# Side-chain replacements in a minibinder against a Rhodobacterales PAS domain-containing protein

Target, a PAS domain-containing protein from Rhodobacterales: MSQESTVVDLEAHRKALIPTGKDALLAYWNEIGGALDVPGRDAIDPARISGLLGEIVLIERIAPRQAKIRLAGQAIGNAVGIEPRGMPMTSLISTASRGALEDAMEALFDRPSMVELELAGPKTPFRRRMHGELLLLPLRDREDQITRAICYASLPERRTKAPLRFDIMDTRLRRLKARVAAPVQTNTPIFEDAERARDVLRRRQSFRIVDPV

Starting binder, 65 residues: SDEEDRRFAEEALREVEESLPEEDREIFREFWESLLGQYGDFGMALFGPKTALERFRRHLEERRR

Folding the sequences together gives this model.
């Protein structure tokens, strides 16, 4: 009889019973989404996730395949060593993995999907690669469009002044069955030309939308 | 940084404060400072106006007891 087999079984069982911070955010996100919908950014209550705040990131879509950091807990700041607010998500990612990030951003907002990324730090001679992960969960803006996301980030802290840039080692997507946001309409009198103009510009510019609000 | 998060949080919730009757604004500021002590500047920046208002209304109801 192998004591090593028994020990491995117990540790696997124990880990399966202890929820991660990633699992806690996912459970909260599902709770506020009301059974199968993408929740609004305005529904976030940090009191409900207070134990996770250091690992939370809020991002905003800025182009069809691009997002920027709006708010970030210490995990991102410790990885980059400067103010992360306003940085594009590509600032965290190696050039080789930029396409994978862009695909993930498109899936996050357009399918829409939950996204999980497994990350590795820079290759260095004679050292193990640092490990990180991101869970990205879509959120609706005030216009009911899926243009935000709340993220759980588990990132290593940089050990030099150089910011960390990660390779994406694995991407997992789960497509969501979310209600379709109502299309922009012109049922009101024509006096509302600004809405029509914004819609035309959005179509011509392929998802680049400058929203003055 | 903590200072930037604080400024962002205060800007994000100015809408709630300005929507309140003047007599409730001091109570709201006290309530806000209490939450800041619990959740820090970053946590406060994450509040949406809707959830901040809901928690304040609940606080007022408890206070009237």
């Amino acid at each position: 009889m192998s004591q090593e087999s028994t020990v491995v079984d117990l540790e696997a069982h124990r880990k399966a019973l202890i929820p991660t911070g990633k699992d806690a955010l996912l459970a909260y996100w599902n709770e506020i989404g009301g059974a199968l919908d993408v929740p609004g950014r305005d529904a976030i209550d940090p009191a409900r996730i207070s134990g996770l705040l250091g690992e939370i990131v809020l991002i905003e879509r800025i182009a069809p395949r691009q997002a920027k950091i709006r708010l970030a807990g210490q995990a991102i700041g410790n990885a980059v060593g400067i103010e992360p607010r306003g940085m594009p998500m590509t600032s965290l990612i190696s050039t080789a993995s930029r396409g994978a990030l862009e695909d993930a951003m498109e899936a996050l907002f357009d399918r829409p999907s939950m996204v999980e990324l497994e990350l590795a730090g820079p290759k260095t001679p004679f050292r193990r690669r640092m490990h990180g992960e991101l869970l990205l969960l879509p959120l609706r803006d005030r216009e009911d469009q899926i243009t935000r996301a709340i993220c759980y980030a588990s990132l290593p802290e940089r050990r030099t002044k150089a910011p960390l840039r990660f390779d994406i080692m694995d991407t997992r997507l789960r497509r969501l069955k979310a209600r379709v946001a109502a299309p922009v309409q012109t049922n009101t009198p024509i006096f509302e030309d600004a809405e029509r103009a914004r819609d035309v510009l959005r179509r011509r510019q392929s998802f680049r939308i400058v929203d003055p609000v | 940084s903590d200072e930037e998060d604080r400024r962002f949080a205060e800007e994000a919730l100015r809408e709630v404060e300005e929507s309140l009757p003047e007599e409730d604004r001091e109570i709201f500021r006290e309530f806000w400072e209490s939450l800041l002590g619990q959740y820090g500047d970053f946590g406060m920046a994450l509040f949406g106006p809707k959830t901040a208002l809901e928690r304040f209304r609940r606080h007022l109801e408890e206070r009237r007891r």

The site includes the target stretch from Arg41 to Ala47, which offers backbone hydrogen-bonding groups, the acidic Asp45 and the ring of Pro46. Beside it, target Leu53, Ile56, Leu71, Ala72 and Gly73 form a nonpolar patch. The binder meets these surfaces with its third and fourth helices and the loop between them, while its first helix reaches target Leu71, Glu83, Arg85 and Arg142.

All structures and binding outcomes here are computed, and none is measured. Each design is made from the baseline, the best sequence so far, and compared with it.

## Lys50Arg

Judged against the baseline, Lys50Arg confers greatly diminished predicted binding. Binder Lys50, in the fourth helix, only grazes target Asp42, and the arginine variant cannot be placed reliably on the target. The positive charge is preserved, and so slight a contact does not explain the loss. Lysine stays.

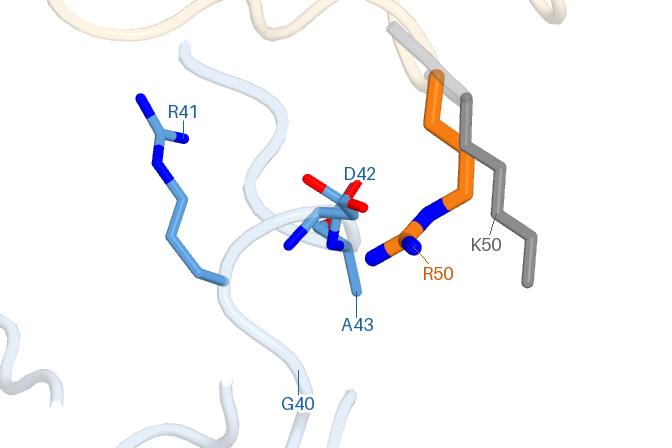
Lys50Arg laid onto the baseline pose, with the old side chain gray, the new one orange, and target Gly40, Arg41, Asp42 and Ala43 blue. Only one of the repeated predictions is pictured each time, with dashes for its possible hydrogen bonds; the text follows the consensus of the predictions, so the two can differ.

## Ala45Arg

When Ala45Arg is introduced, the modelled complex is weaker. Binder Ala45, in the third helix, rests against target Leu71 and makes a backbone hydrogen bond to target Arg41. The variant has no dependable binding geometry, perhaps because a long cation is a poor match for leucine and the nearby target Arg85. Alanine is retained.

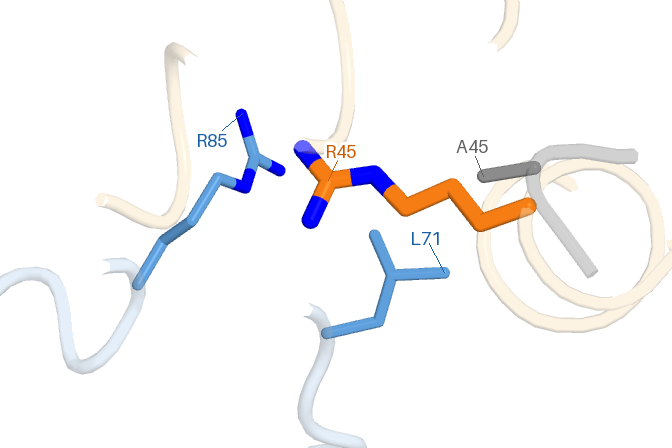
Ala45Arg laid onto the baseline pose, beside target Leu71 and Arg85.

## Gly43Val and Phe47Tyr

It seems from the prediction that Gly43Val with Phe47Tyr is strongly unfavorable to binding. In the baseline, third-helix Gly43 lightly brushes target Pro46 and Leu53, and loop residue Phe47 lies against that proline. With both replaced, the binder's placement is uncertain. A branched valine could crowd the surface, or the tyrosine hydroxyl could lack a partner, but the effects cannot be separated. Neither is kept.

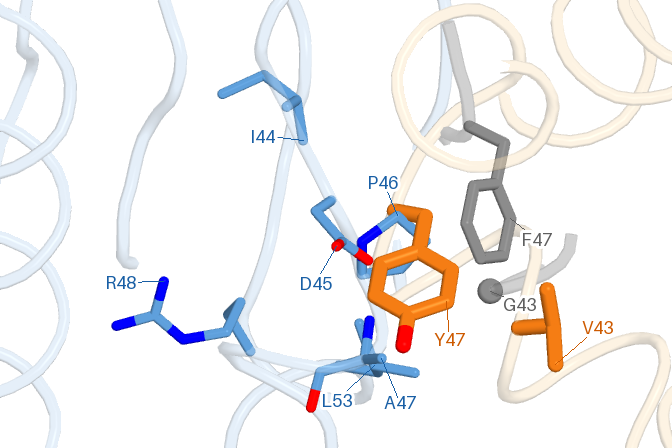
Gly43Val and Phe47Tyr laid onto the baseline pose, near target Pro46, Ala47 and Leu53.

## Arg55Met

The Arg55Met replacement sharply reduces predicted affinity. Binder Arg55 extends from the fourth helix to lie against target Asp45 and form a salt bridge with it. Methionine is long but neutral, and no reliable complex emerges, which suggests that the charge matters. The baseline stands.

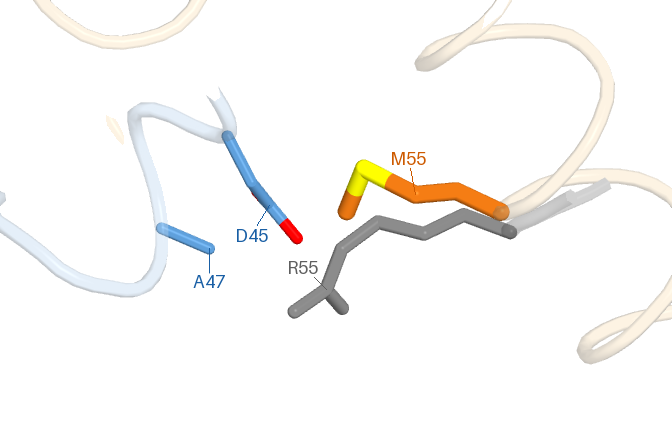
Arg55Met laid onto the baseline pose, with target Asp45 and Ala47.

## Phe47Met and Thr51Ile

Compared with the baseline, Phe47Met with Thr51Ile gives diminished computed binding. Binder Phe47 contacts target Pro46, while fourth-helix Thr51 sits against target Ala43 and Asp45 and hydrogen-bonds to the backbone of target Ile44. The variant's docking is uncertain. Isoleucine has no hydroxyl to offer that backbone, a plausible cost, although this design alone cannot assign the loss. The pair is set aside.

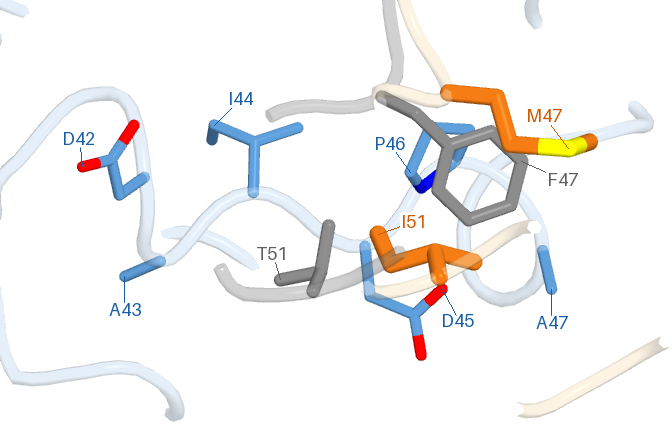
Phe47Met and Thr51Ile beside the target stretch from Asp42 to Ala47.

## Leu46Tyr

With Leu46Tyr introduced, the predicted complex is much weaker. Binder Leu46, in the third helix, nestles against target Pro46 and Ile56 and makes a backbone hydrogen bond to target Arg41. Tyrosine leaves no trustworthy bound arrangement; its rigid ring and polar tip may fit this nonpolar space poorly. Leucine stays.

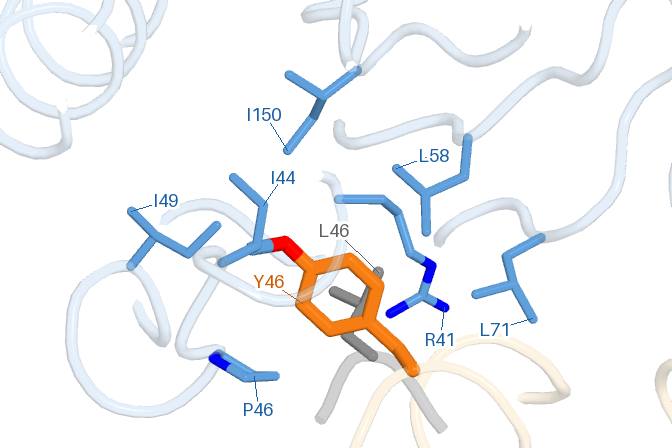
Leu46Tyr among target residues including Arg41, Ile44, Pro46 and Leu71.

## Phe8Glu and Arg55Val

Phe8Glu with Arg55Val appears highly unfavorable to modelled binding. In the baseline, first-helix Phe8 covers target Leu71, and Arg55 pairs with target Asp45. The variant, which cannot be positioned with confidence, puts a charge where a nonpolar contact was and a nonpolar group where a charge was. Either could hurt, and neither is carried forward.

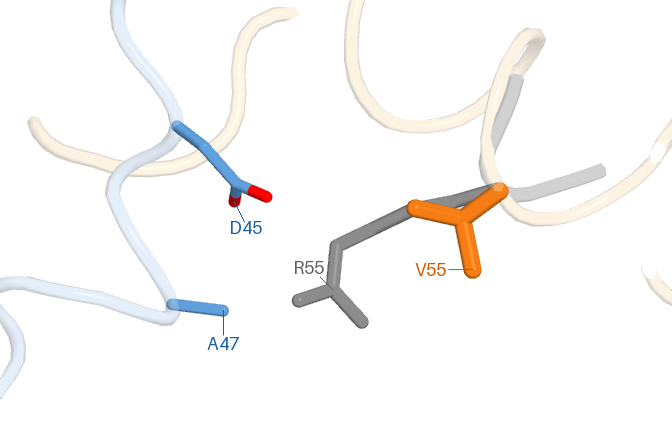
Arg55Val laid onto the baseline pose, near target Asp45 and Ala47.

## Gly43Ile

The Gly43Ile replacement greatly lowers expected affinity. Binder Gly43 already skims target Pro46 and Leu53 without a side chain, so a bulky, branched group probably lacks room. The variant's structure is too uncertain to confirm a clash, and the baseline is unchanged.

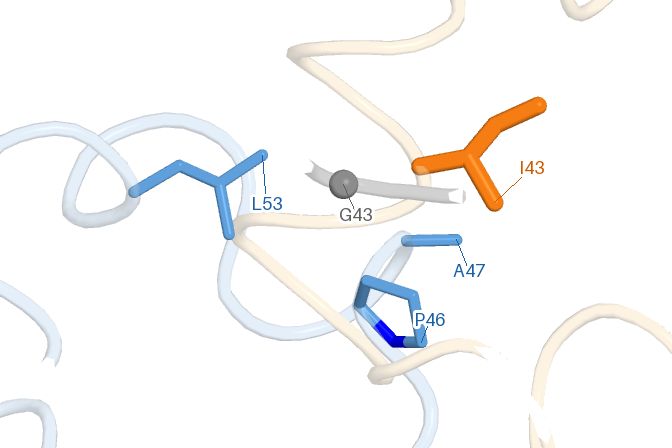
Gly43Ile laid onto the baseline pose, with target Pro46, Ala47 and Leu53.

## Gly43Tyr

Against the baseline, Gly43Tyr confers far poorer predicted binding. Glycine's close approach to target Pro46 and Leu53 again gives way to an ill-defined complex. Since an aromatic and an aliphatic side chain fare alike, bulk is the likely shared problem. Tyrosine is not kept.

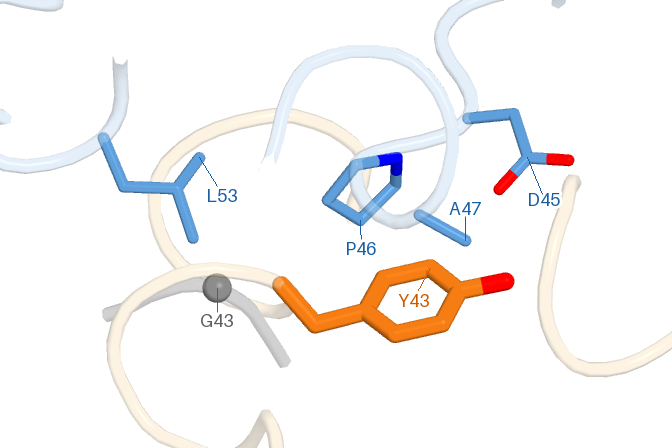
Gly43Tyr laid onto the baseline pose, with target Asp45, Pro46, Ala47 and Leu53.

## Arg55Val

When Arg55Val is introduced alone, the computed complex is much weaker. Valine cannot reproduce arginine's salt bridge to target Asp45, and the binder finds no convincing placement. This replacement would suffice to explain the earlier loss alongside Phe8Glu, whose own effect remains unknown. The baseline stands.

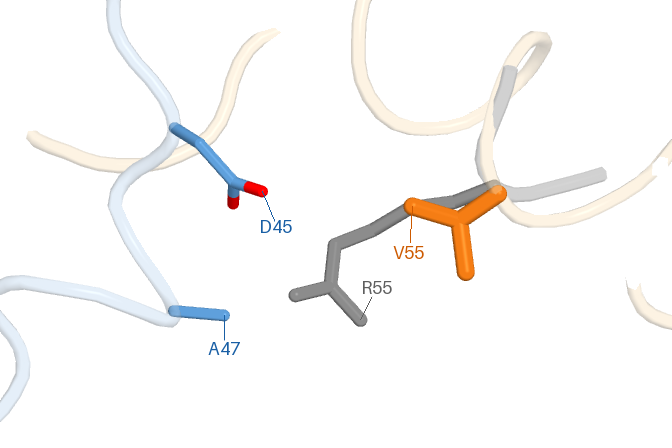
Arg55Val laid onto the baseline pose, beside target Asp45 and Ala47.

## Phe47Met

It seems that Phe47Met alone is favorable to predicted binding. Methionine keeps the loop's contact with target Pro46, and the contacts change elsewhere. Binder Lys50 and Thr51 gain backbone-to-backbone hydrogen bonds with target Asp42, and Thr51 trades its packing against target Ala43 for a hydrogen bond to that residue's backbone. Binder Leu46 loses contact with target Pro46.

A flexible side chain may let the fourth helix settle better against the target backbone. The result also points to Thr51Ile as the liability in the earlier pair. Met47 enters the baseline.

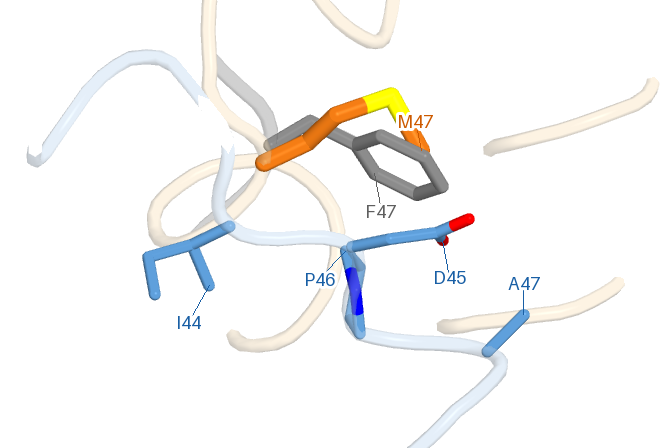
Phe47Met with target Ile44, Asp45, Pro46 and Ala47.

## Phe8Tyr

The Phe8Tyr replacement is roughly neutral with respect to predicted affinity. Either ring on the binder's first helix lies against target Leu71, and the added hydroxyl gains no evident partner. The baseline keeps phenylalanine.

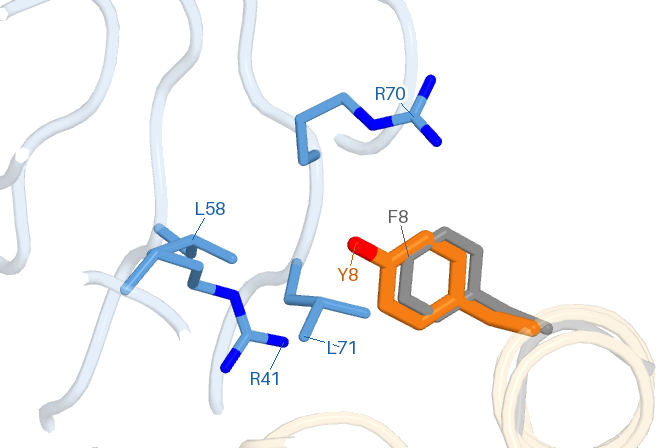
Phe8Tyr near target Arg41, Leu58, Arg70 and Leu71, with the old binder laid onto the new pose.

## Phe42Pro

Judged against the baseline, Phe42Pro confers greatly diminished modelled binding. Binder Phe42, in the third helix, spans target Leu53, Ile56, Leu71, Ala72 and Gly73. Proline makes no lasting contact, and the binder adopts a different pose. Losing the ring probably removes a hydrophobic anchor, and proline may also distort the local backbone. Phenylalanine stays.

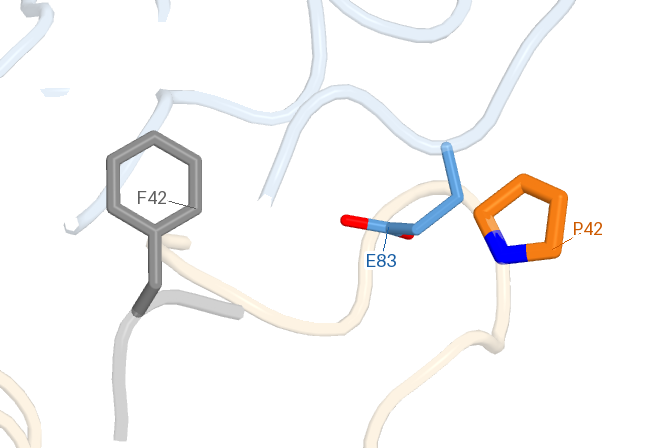
Phe42Pro and target Glu83, with the old binder laid onto the new pose.

## Arg55Lys

When Arg55Lys is introduced, the predicted complex is tighter. Both side chains form a salt bridge with target Asp45, so the contacts do not explain lysine's advantage. Together with the methionine and valine results, this supports a preference for positive charge here. Lys55 joins the baseline.

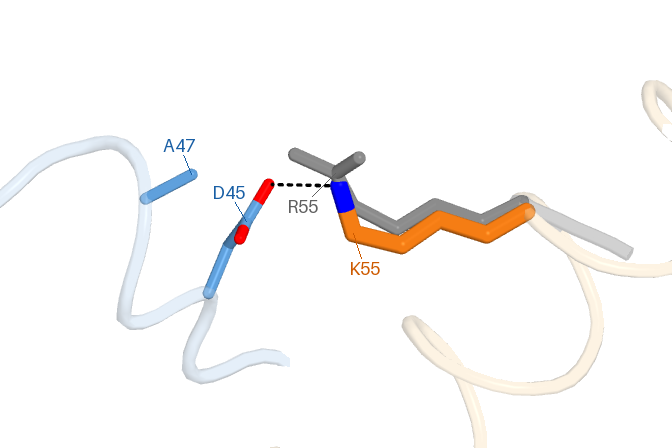
Arg55Lys with target Asp45 and Ala47.

## Glu15His and Lys55His

Glu15His with Lys55His appears strongly unfavorable to computed binding. On the binder's first helix, His15 gives up glutamate's salt bridge to target Arg142 and finds no steady partner. Binder His55 still touches and hydrogen-bonds to target Asp45, but that salt bridge is gone too. Mostly neutral histidine is probably a poor substitute for a charged group, though each position's share is unresolved. Neither is kept.

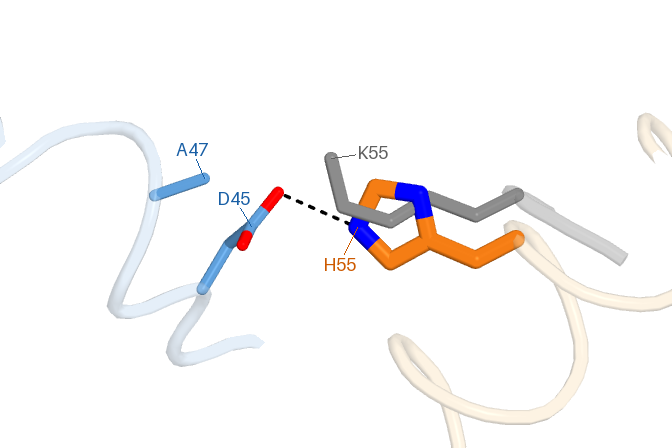
Lys55His with target Asp45 and Ala47.

## Ala45Gln

The Ala45Gln replacement reduces predicted affinity. Glutamine preserves alanine's contacts with target Arg41 and Leu71 and adds a hydrogen bond to target Arg85. However, the binder shifts: its Ser1 loses a backbone hydrogen bond to target Glu83, and its Phe8 leaves target Leu71. Binder Glu4 also moves away from the like-charged Glu83, apparently too little compensation. As arginine also fares worse, this position seems to suit a small side chain, and alanine stays.

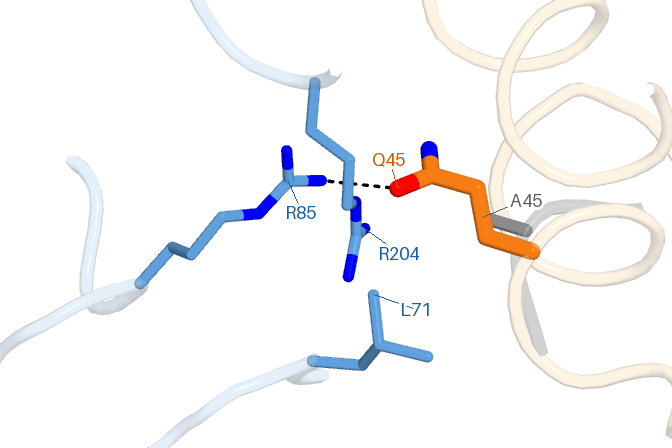
Ala45Gln near target Leu71, Arg85 and Arg204, with the old binder laid onto the new pose.

## Asp41Pro and Gly43Ala

Relative to the baseline, Asp41Pro with Gly43Ala confers improved predicted binding. Binder position 41 has no persistent target contact before or after, while binder Ala43 now rests on target Pro46, which glycine only skimmed. A methyl group may fill a gap too small for isoleucine or tyrosine. Alanine also favors helices, and proline may steady the start of the third helix, so neither earns sole credit. Both are carried forward.

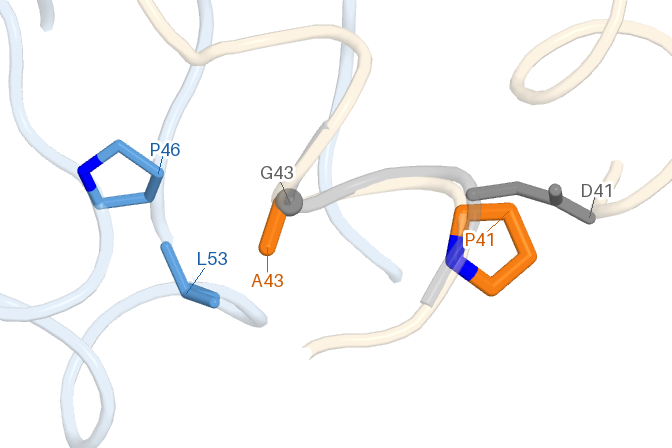
Asp41Pro and Gly43Ala with target Pro46 and Leu53.

## Tyr39Trp and Leu46Phe

With Tyr39Trp and Leu46Phe introduced, the modelled complex is weaker. In the binder's second helix, Trp39 contacts target Ala47 as tyrosine does. Binder Phe46 keeps leucine's contacts with target Arg41, Ile56 and Leu71, gives up Ile44 and reaches Pro46 and Leu53. Meanwhile, binder Phe42 loses target Ile56 and Leu71, and binder Ser1 loses its bond to target Glu83. The new ring at position 46 may compete with Phe42 for the same patch, though tryptophan could contribute. Neither is kept.

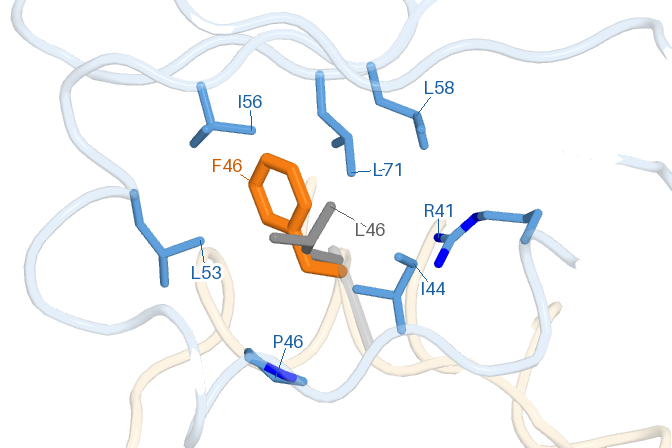
Leu46Phe among target residues including Ile44, Pro46, Leu53, Ile56 and Leu71.

## The resulting design and what the target wants

The best design carries Asp41Pro, Gly43Ala, Phe47Met and Arg55Lys. It is predicted to bind far better than the start, with a confidently modelled interface.

Final sequence: SDEEDRRFAEEALREVEESLPEEDREIFREFWESLLGQYGPFAMALMGPKTALEKFRRHLEERRR

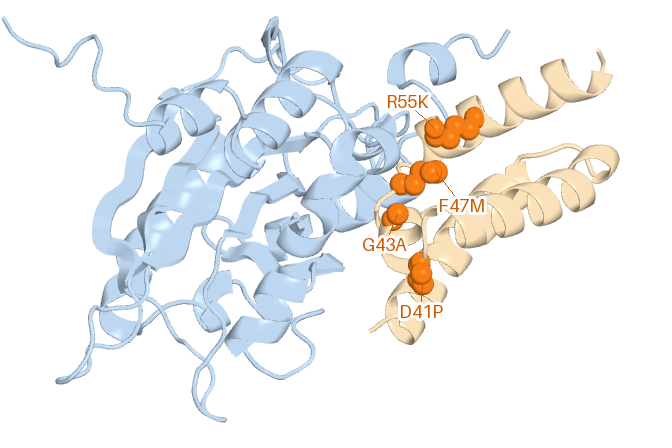
The whole final complex, with the target pale blue, the binder pale orange and the side chains that differ from the start as orange spheres.

The predictions favor a nonpolar center, with binder Phe42 spread across the target patch around Leu53, Ile56 and Leu71, and leucine beside it at position 46. They favor small side chains at binder positions 43 and 45, facing target Pro46 and Leu71 respectively, and flexible methionine at 47 against Pro46. Phenylalanine and tyrosine serve about equally at binder position 8. Binder Pro41 and Ala43 are supported only as a pair.

On the polar side, the predictions favor a positive charge at binder position 55, preferably lysine, opposite target Asp45. They also favor keeping binder Lys50 and Thr51, which hydrogen-bond to the target backbone along Asp42 to Ile44.

In the binder, they disfavor bulk at 43, long side chains at 45, aromatic rings at 46, proline at 42, arginine at 50, neutral residues at 55 and probably isoleucine at 51. An added local contact is not enough to expect tighter binding when it comes with lost contacts elsewhere.